An antibody approaching this site faces a mixed chemical problem. The surface is mostly helical, and it sets alanines, leucines and a tyrosine beside threonines, a histidine, a glutamine and a glutamate. Burying the greasy groups pays, but any polar group that loses its water needs a new partner.

The target is an AMP-binding protein from Enterobacteriaceae, possibly just one domain of it: DAVERVARYLRQQGIGRGQVVGIIAEHSAQTVMVIYGILRCGAAFLPLNPALPTTRLYAMCRKAQVAHILYDPAMHELTQALALPASSLLQALATSALARE

The starting binder is an antibody Fv: VH: QVQLVQSGAEVKKPGASVKVSCRASGYTITDYYMSWVRQAPGQGLEWMGWISALLRRTDYSQKLQGRVTMTTDTSTNTVYMELRTLQSDDTAVYYCARGPDIINPGEGISILRVWGQGTTVTVSS VL: DVVMTQSPLSLPVTLGQPASISCRSSQSLSVDPDNAYLNWFQQGPGQSPRRLIYKASNRDSGVPDRFSGSGSGTDFTLKISRVEAEDVGVYYCMQSLQTRLTFGGGTKVEIK

Modelled complex:
């Protein structure tokens, strides 16, 4: 289950209640599942529109105290410019069902 | 033409500090992170940290945290790296190298493509 | 931090023959099956490093086509199809997936 894999991954990163996860991703069914995974681990999500200037995205992340960013692989360079803790969506989805919680 | 020109060689005693400059031409330093990388004689490359003037942020390697400070002067388009409490194992060539594009990150595979000429710092008693 | 391990440390080669350098990372550098954030650098004697390859397999402008990069996940290779005299130097891999960049220990290529 994609939602549970994402939630487990985020818990492994120490993310949960009271924290915000940024998401830089295209509109897709996969992205929807990732959003539900963020919510399932108790965190809030912050959509980050990649069309916005990097300075504005960074200011948004600071204001919301974003703890982690999940991004589409195509957005790696943008995410790197923000220099916050981050993982690709595929990394979060690859969390094994066999991993201990 | 994008170019990074560093300050000249330095000889220091243990316990002193050194501040190396890196003057950029052909672009504005606020558009990119700047990295510092050092290389001890006969050794490999060691990343020291990044600085962004635009975002007003720095990130230093864990090994050097507390001893290194990176700053910028946008009026002269120059980045500085200061290393304090020098020891003999800080003897190295220190390079500045241009890091990620902050303005247009999606096109740029810019990480460490442009390098300064290096600055030799020798720490000896 | 991601640990990068290169082999061999020293690689004596005959002019005109192929050479191969290996780099292994302590964690996957792939963001998807086709994109891995592994870079290769060349440093000639007394020179600043020069980037050769980015994203595992993409040559930078001006890099001869005898240089090629391959690999994904944790295992990467730089190949020189026919070594020339100007290829002498030390080669480094570097991961750029994480903000805190880390380099391999280097591979010294020499003409024997």
């Amino acid at each position: 289950d994609a939602v549970e894999r994402v939630a487990r991954y985020l818990r492994q990163q120490g993310i949960g209640r009271g924290q915000v996860v940024g998401i830089i991703a295209e509109h897709s069914a996969q992205t929807v599942m990732v959003i539900y995974g963020i919510l399932r681990c108790g965190a809030a999500f912050l959509p980050l529109n990649p069309a916005l200037p990097t300075t504005r995205l960074y200011a948004m992340c600071r204001k919301a105290q974003v703890a982690h960013i999940l991004y589409d692989p195509a957005m790696h360079e943008l995410t790197q410019a923000l220099a916050l803790p981050a993982s690709s969506l595929l990394q979060a989805l690859a969390t094994s069902a066999l991993a201990r919680e | 033409q994008v170019q990074l020109v560093q300050s000249g060689a330095e000889v220091k005693k243990p316990g002193a500090s050194v501040k190396v400059s890196c003057r950029a031409s052909g672009y504005t330093i606020t558009d990119y992170y700047m990295s510092w990388v050092r290389q001890a004689p006969g050794q490999g490359l060691e990343w020291m940290g990044w600085i962004s003037a635009l975002l007003r942020r720095t990130d230093y390697s864990q090994k050097l945290q507390g001893r290194v400070t990176m700053t910028t002067d946008t009026s002269t388009n120059t980045v500085y790296m200061e290393l304090r409490t020098l020891q003999s194992d800080d003897t190295a060539v220190y390079y500045c190298a241009r890091g990620p594009d902050i303005i247009n990150p999606g096109e740029g595979i810019s990480i460490l493509r442009v390098w300064g000429q290096g600055t030799t710092v020798t720490v000896s008693s | 931090d991601v640990v990068m391990t290169q082999s061999p440390l020293s690689l004596p080669v005959t002019l005109g023959q192929p050479a191969s350098i290996s780099c292994r990372s302590s964690q996957s550098l792939s963001v998807d099956p086709d994109n891995a954030y592994l870079n290769w650098f060349q440093q000639g004697p007394g020179q600043s490093p020069r980037r050769l390859i980015y994203k595992a397999s993409n040559r930078d402008s001006g890099v001869p086509d005898r240089f090629s990069g391959s690999g994904s996940g944790t295992d990467f290779t730089l190949k020189i199809s026919r070594v020339e005299a100007e290829d002498v130097g030390v080669y480094y891999c570097m991961q750029s997936l994480q903000t805190r960049l880390t380099f391999g220990g280097g591979t010294k290529v020499e003409i024997k």

HC and LC mark the binder's heavy and light chains, each numbered sequentially. All structures and effects here are computed, with outcomes drawn from comparing predicted interfaces, and none is measured. Each round mutates the working design, the best so far, which begins as the sequence above.

## Round 1

Problem: True or false: HC Y33->E strengthens predicted binding.

Solution: False; predicted binding gets much weaker. In CDR-H1, Y33 rests against target A81 and hydrogen-bonds to its backbone. The glutamate variant has no reliable pose. A negative charge plausibly sits badly near backbone carbonyl oxygens, to which it cannot donate a hydrogen bond.

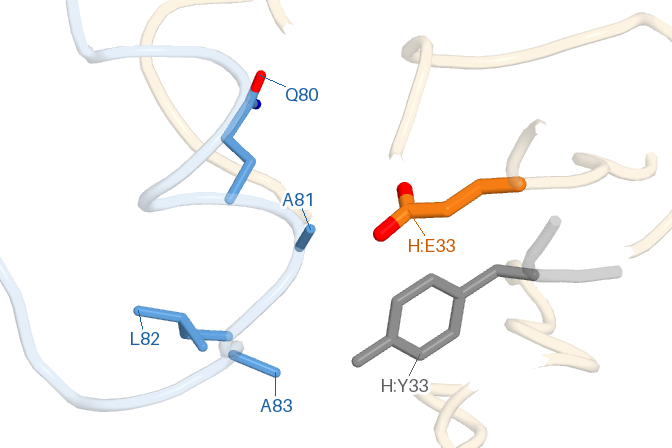
HC Y33->E beside target Q80, A81, L82 and A83, with the old side chain gray, the new one orange and the target's residues blue. Each close-up shows one of several predicted models, with close polar atoms joined by dashes; the discussion ignores those that don't recur across predictions.

## Round 2

Problem: What's the predicted binding outcome of HC P100->V / LC D32->I?

Solution: A large reduction. P100 in CDR-H3 lies against target Q80, and D32 in CDR-L1 against target P73. With both replaced, the model cannot place the antibody with confidence. Losing proline's rigidity or making the aspartate's position greasy could be responsible, but the effects cannot be separated.

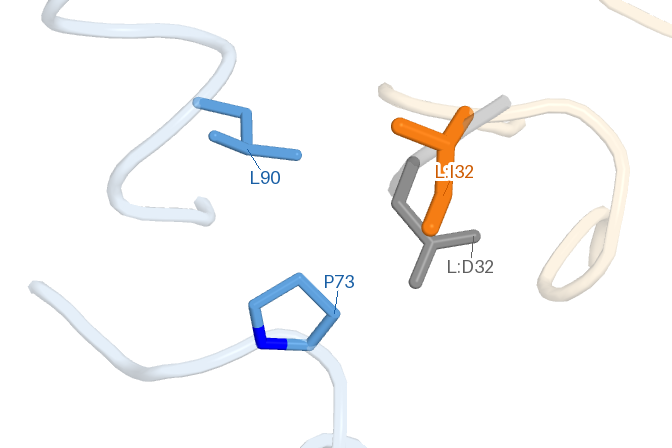
LC D32->I near target P73 and L90, with the variant laid onto the earlier design's pose.

## Round 3

Problem: Is HC Y33->L / L55->I likely to make the binder stickier?

Solution: No, it is predicted to be less sticky. L33 only grazes target Q80 and A81, without tyrosine's hydrogen bond. In CDR-H2, I55 keeps leucine's contacts with target T55 and Y58. HC P105 loses target A81, while LC T99 reaches target Q80. This round alone cannot say which mutation is costly.

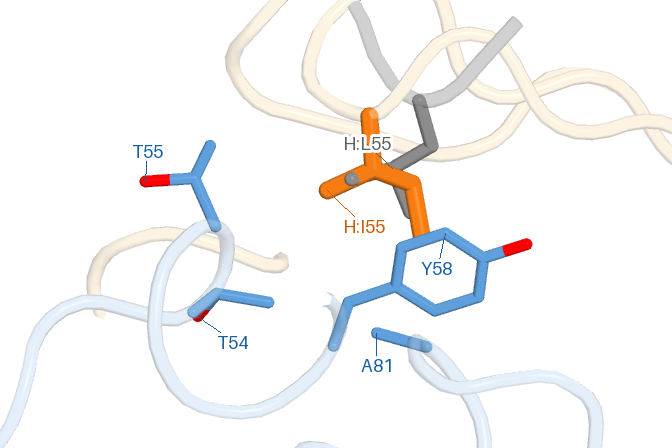
HC L55->I with target T54, T55, Y58 and A81.

## Round 4

Problem: True or false: HC Y33->L by itself improves modelled binding.

Solution: False; modelled binding is essentially unchanged, and the starting design stays. The hydrogen bond to target A81 again disappears, as do those from HC R57 to target A83 and LC Y37 to target E77. New contacts may compensate, including HC L55 against target T54 and a backbone hydrogen bond from LC S96 to target H76. The comparison points to L55->I as the liability in round 3, at least alongside L33.

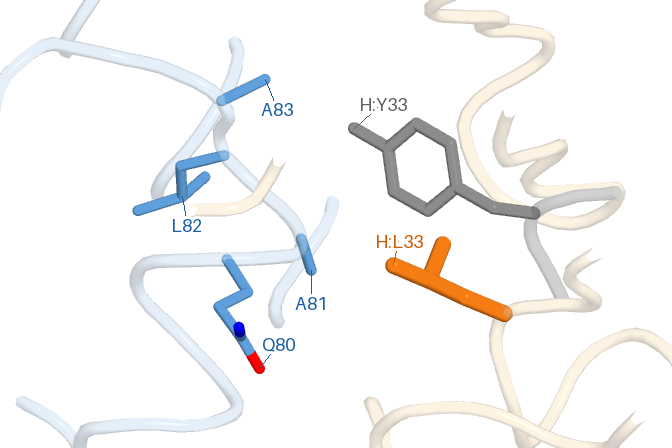
HC Y33->L beside target Q80, A81, L82 and A83.

## Round 5

Problem: How does computed binding respond to HC L55->K / P100->R / I111->T?

Solution: With a reduction. K55 trades target T55 for L82, keeps Y58 and hydrogen-bonds to the backbone of A81. R100 stays against target Q80 and adds a salt bridge to E77, while position 111 loses its faint touch on Q80. Elsewhere, HC L54 and I102 stop packing against target T55 and T54, and LC Y37 loses its hydrogen bond to E77. The new polar contacts apparently fail to repay these losses.

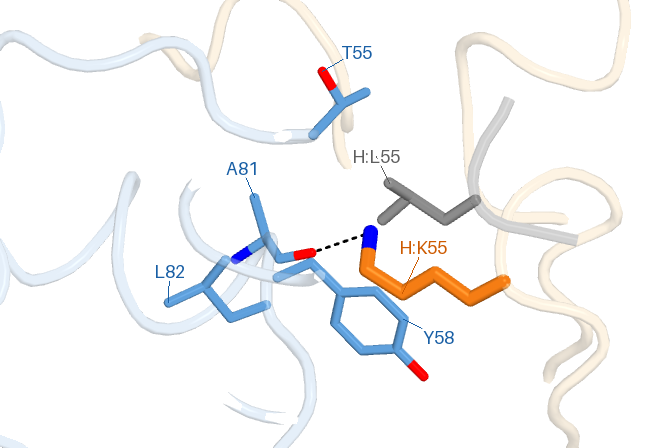
HC L55->K with target T55, Y58, A81 and L82.

## Round 6

Problem: Should we expect a stickier binder from HC Y33->F / P105->L?

Solution: No, expect a less sticky one. F33 still covers target A81 but lacks the hydroxyl to bond with it. In CDR-H3, P105 nestles against target E77, L78 and A81, whereas leucine meets only L78. Since round 4 tolerates losing the hydroxyl, suspicion falls on replacing the compact, rigid proline, though that change is not isolated.

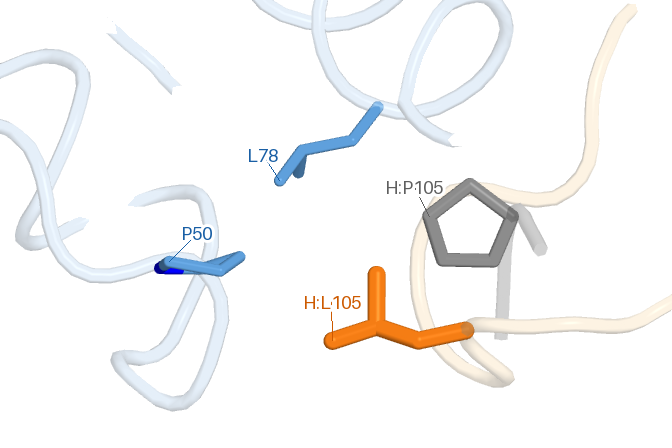
HC P105->L near target P50 and L78, with the old binder laid onto the new pose.

## Round 7

Problem: True or false: HC D101->P / I103->L strengthens predicted binding.

Solution: True, predicted binding improves, and both mutations enter the working design. Before and after, these CDR-H3 positions merely brush the target, 101 at A81 and 103 at T54, so contacts do not explain the gain. Proline might steady the loop, or removing a negative charge might help, but neither mutation earns the credit alone.

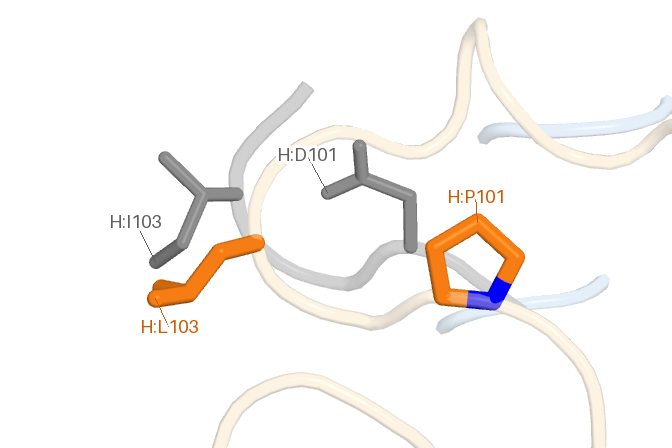
HC D101->P / I103->L, with no target residue close enough to be drawn.

## Round 8

Problem: What's the modelled binding outcome of HC Y33->I?

Solution: A steep reduction. Y33 now covers target A83 as well as A81, and still bonds to the A81 backbone. Isoleucine only skims target Q80 and A81, and LC T99 takes over from HC P100 against Q80. Leucine made similarly sparse contact without a penalty, so isoleucine's branching next to the backbone may matter, although the surrounding design has also changed.

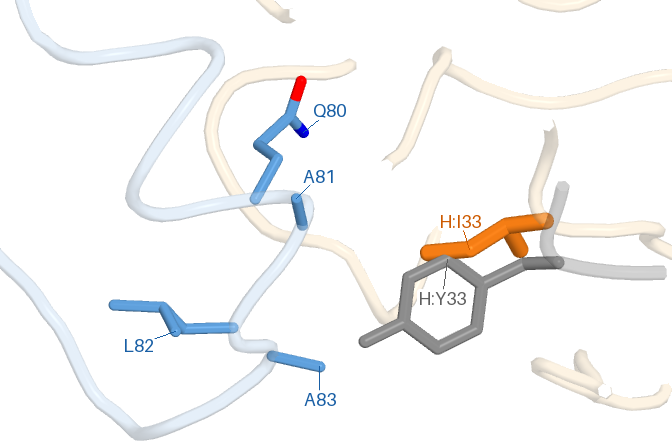
HC Y33->I beside target Q80, A81, L82 and A83.

## Round 9

Problem: Is HC L55->T likely to make the binder stickier?

Solution: No, likely far less sticky. Leucine lies against target T55 and Y58, and with threonine no dependable pose emerges. A shorter, more polar side chain probably covers the tyrosine ring poorly. Threonine also branches beside the backbone, like the isoleucine of round 3.

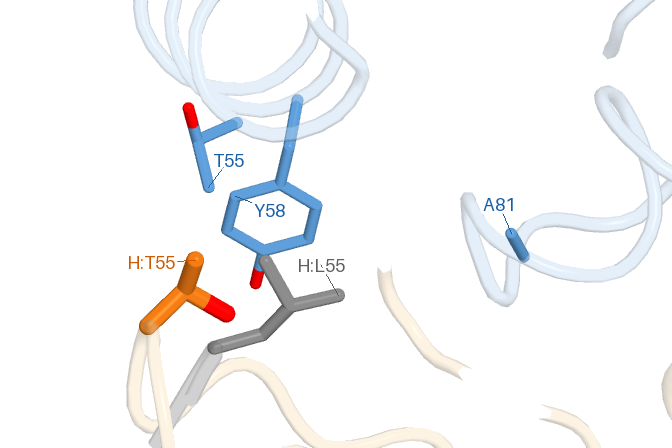
HC L55->T with target T55, Y58 and A81.

## Round 10

Problem: True or false: LC Y37->S tightens computed binding.

Solution: False; computed binding gets much weaker. This CDR-L1 tyrosine presses against target H76 and E77 and hydrogen-bonds to E77. The serine variant's position on the target is uncertain. Serine keeps a hydroxyl, but presumably needs the ring's reach and surface to make use of it.

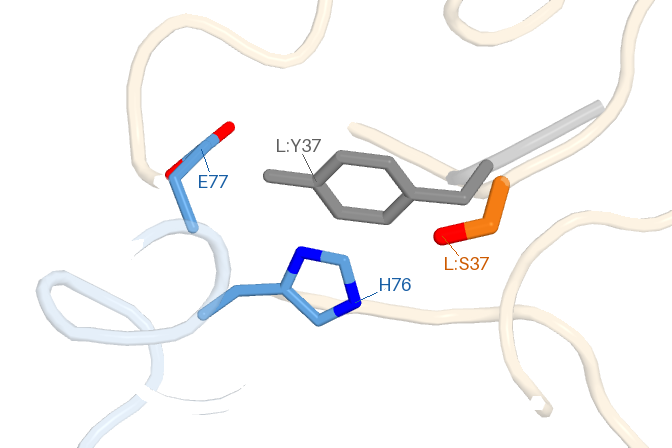
LC Y37->S near target H76 and E77, with the variant laid onto the earlier design's pose.

## Round 11

Problem: What does HC L55->I / R57->M do to predicted binding?

Solution: It causes a large reduction. R57 in CDR-H2 lies along target Y58 and A83, hydrogen-bonding to Y58 and to the backbone of L82 and A83. Methionine has no side-chain donor and keeps only the packing with A83. I55 holds target Y58 but lets go of T55. The lost hydrogen bonds are a plausible cause, though isoleucine is already suspect.

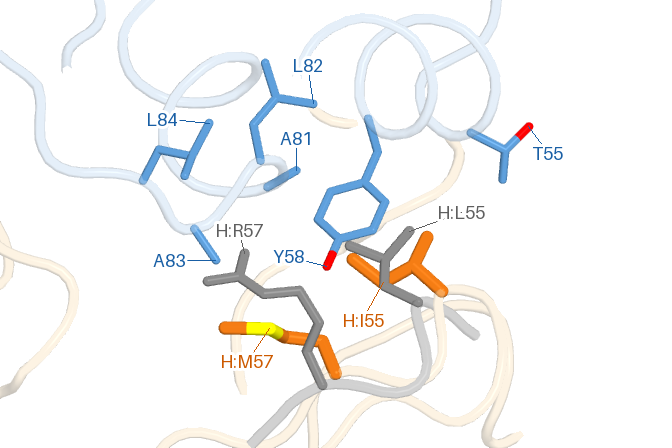
HC L55->I / R57->M with target T55, Y58, A81, L82, A83 and L84.

## Round 12

Problem: Is LC D32->E expected to make the binder stickier?

Solution: No, it is expected to be less sticky. Both acids lean on target P73, so the contacts leave the drop unexplained. The charge is the same, which suggests that aspartate's shorter length suits this spot in CDR-L1.

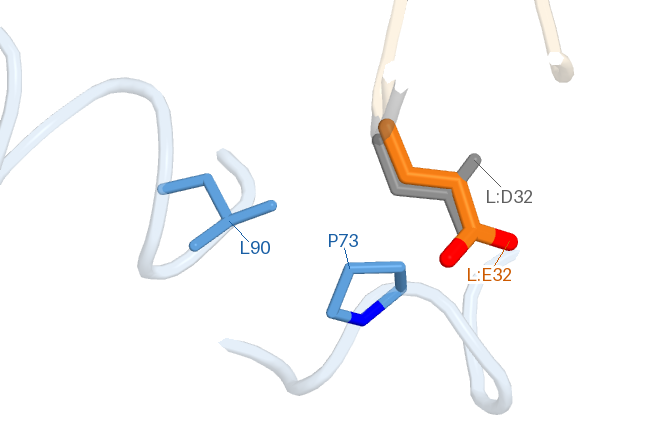
LC D32->E near target P73 and L90.

## Round 13

Problem: True or false: HC L55->F / P100->F / I109->Y strengthens modelled binding.

Solution: True, modelled binding improves, and all three join the working design. F55 keeps target Y58 while giving up T55, and F100 takes over proline's contact with target Q80. Y109 in CDR-H3 reaches target E77, where isoleucine had no lasting contact. LC L97 also settles against target H76, while LC V31 leaves target Y71. Broad aromatic rings may fill the interface better, but their individual shares are unknown.

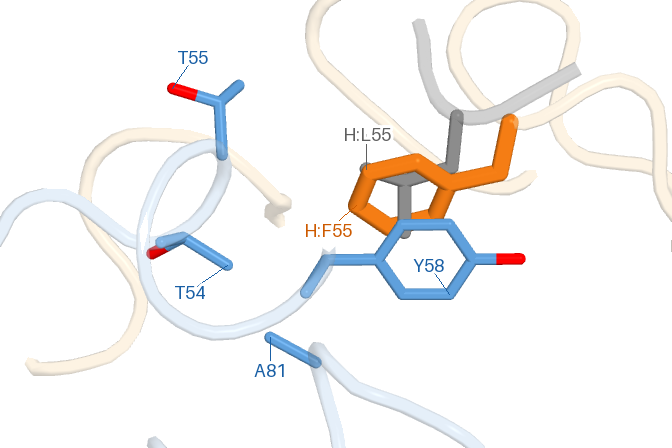
HC L55->F with target T54, T55, Y58 and A81.

## Round 14

Problem: What's the computed binding outcome of HC I102->S / LC K55->D?

Solution: A large reduction. I102 in CDR-H3 hydrogen-bonds through its backbone to target T54, and K55 in CDR-L2 forms a salt bridge with target E77. The variant yields no trustworthy pose. Aspartate would turn that attraction into repulsion, a likely cause, though the smaller serine may contribute.

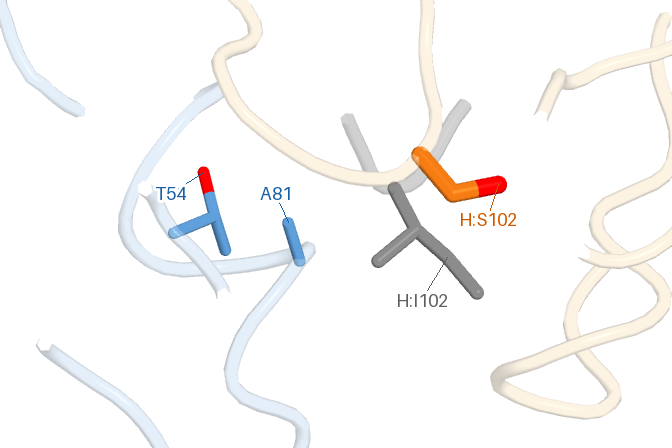
HC I102->S near target T54 and A81.

## Round 15

Problem: Is HC F55->L / I102->H / Y109->F likely to make the binder stickier?

Solution: No, likely much less sticky. The restored leucine misses target Y58 and only brushes A81. H102 keeps the backbone bond to target T54, but F109 loses tyrosine's contact with target E77. HC R57's bond to target L82 also goes, as does the packing of HC P105 on target A81 and LC L97 on target H76. The fit seems to loosen widely, with no single mutation clearly to blame.

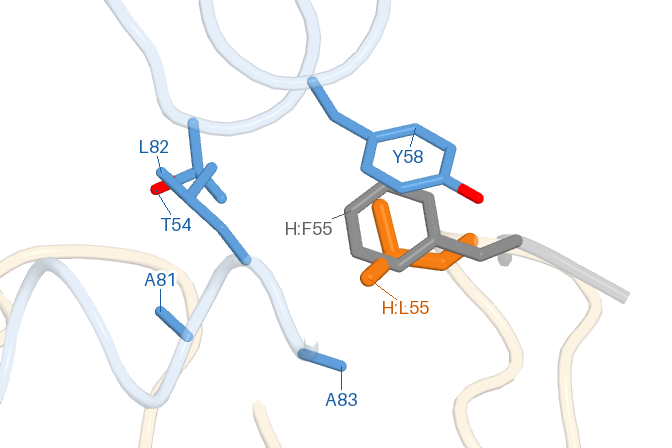
HC F55->L with target T54, Y58, A81, L82 and A83.

## Round 16

Problem: True or false: HC I102->V strengthens predicted binding.

Solution: False; predicted binding gets weaker. The backbone hydrogen bond to target T54 survives, and HC R57 even regains one to target Y58, so contacts do not account for the decline. Isoleucine's extra carbon may help support CDR-H3, which would also fit the poor results of the variants containing serine or histidine.

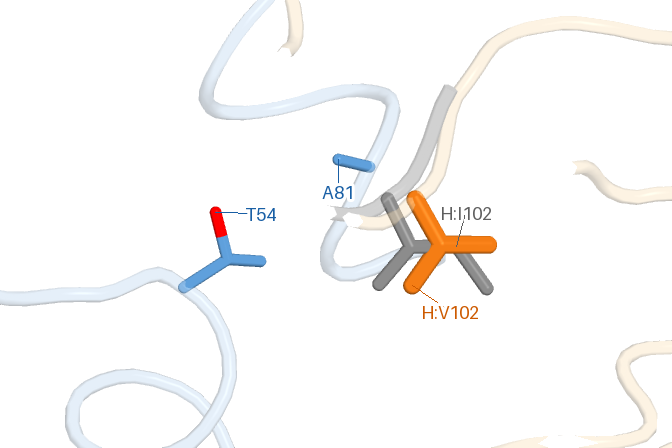
HC I102->V near target T54 and A81.

## Round 17

Problem: What's the modelled binding outcome of HC Y33->R?

Solution: An improvement, and R33 is carried forward. Arginine gives up tyrosine's contacts with target A81 and A83 and hydrogen-bonds to the backbone of Q80 instead. HC F55 gains target T54, while HC Y109 leaves target E77 and LC V31 and D32 leave target P73. A long, positive donor plausibly suits a backbone carbonyl, which also fits glutamate's poor showing here.

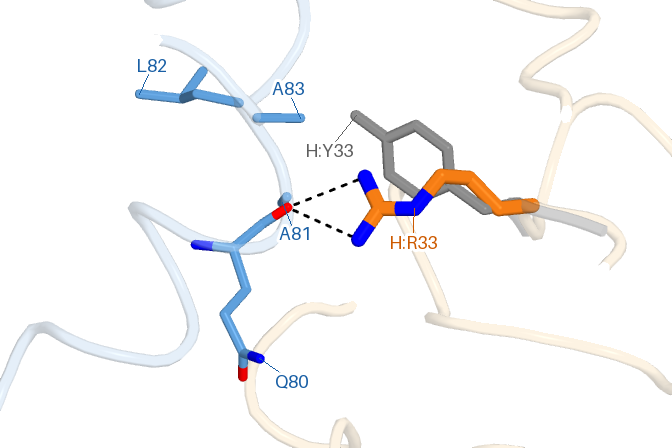
HC Y33->R beside target Q80, A81, L82 and A83.

## What the target asks for

The best design overall carries HC Y33->R / L55->F / P100->F / D101->P / I103->L / I109->Y and the original LC. It has a confidently modelled interface and is predicted to bind far better than the start.

Its sequence is: VH: QVQLVQSGAEVKKPGASVKVSCRASGYTITDYRMSWVRQAPGQGLEWMGWISALFRRTDYSQKLQGRVTMTTDTSTNTVYMELRTLQSDDTAVYYCARGFPILNPGEGYSILRVWGQGTTVTVSS VL: DVVMTQSPLSLPVTLGQPASISCRSSQSLSVDPDNAYLNWFQQGPGQSPRRLIYKASNRDSGVPDRFSGSGSGTDFTLKISRVEAEDVGVYYCMQSLQTRLTFGGGTKVEIK

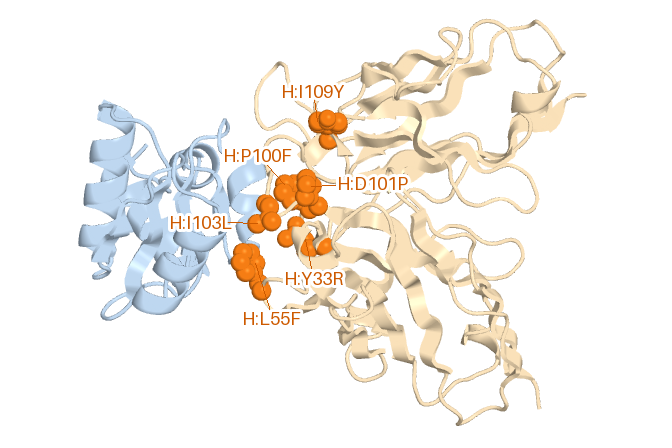
The whole final complex, with the target pale blue, the binder pale orange and the side chains that differ from the start as orange spheres.

The predictions favor hydrophobic cover over target T54, T55 and Y58, supplied by HC L54 and F55. They also favor rings against target E77, L78, Q80 and A81, supplied by HC F100 and P105. Both phenylalanines arrive in one combined change, so neither is proven individually.

Along the target backbone from Q80 to A83, the models favor long hydrogen-bond donors: HC R33 for Q80 and HC R57 for L82 and A83. Target E77 is paired with the hydroxyl of LC Y37 and the positive charge of LC K55. The binder's own backbone matters too, with LC S96 and L97 bonding around target H76 and Q80, and HC I102 bonding to target T54.

The predictions argue against glutamate or isoleucine at HC 33, threonine and probably isoleucine at HC 55, and probably an acid facing target E77. They also disfavor shrinking LC Y37 to serine, trimming HC I102 to valine or lengthening LC D32 to glutamate. Those last two cases show that a seemingly conservative swap can keep its contacts and still weaken predicted binding.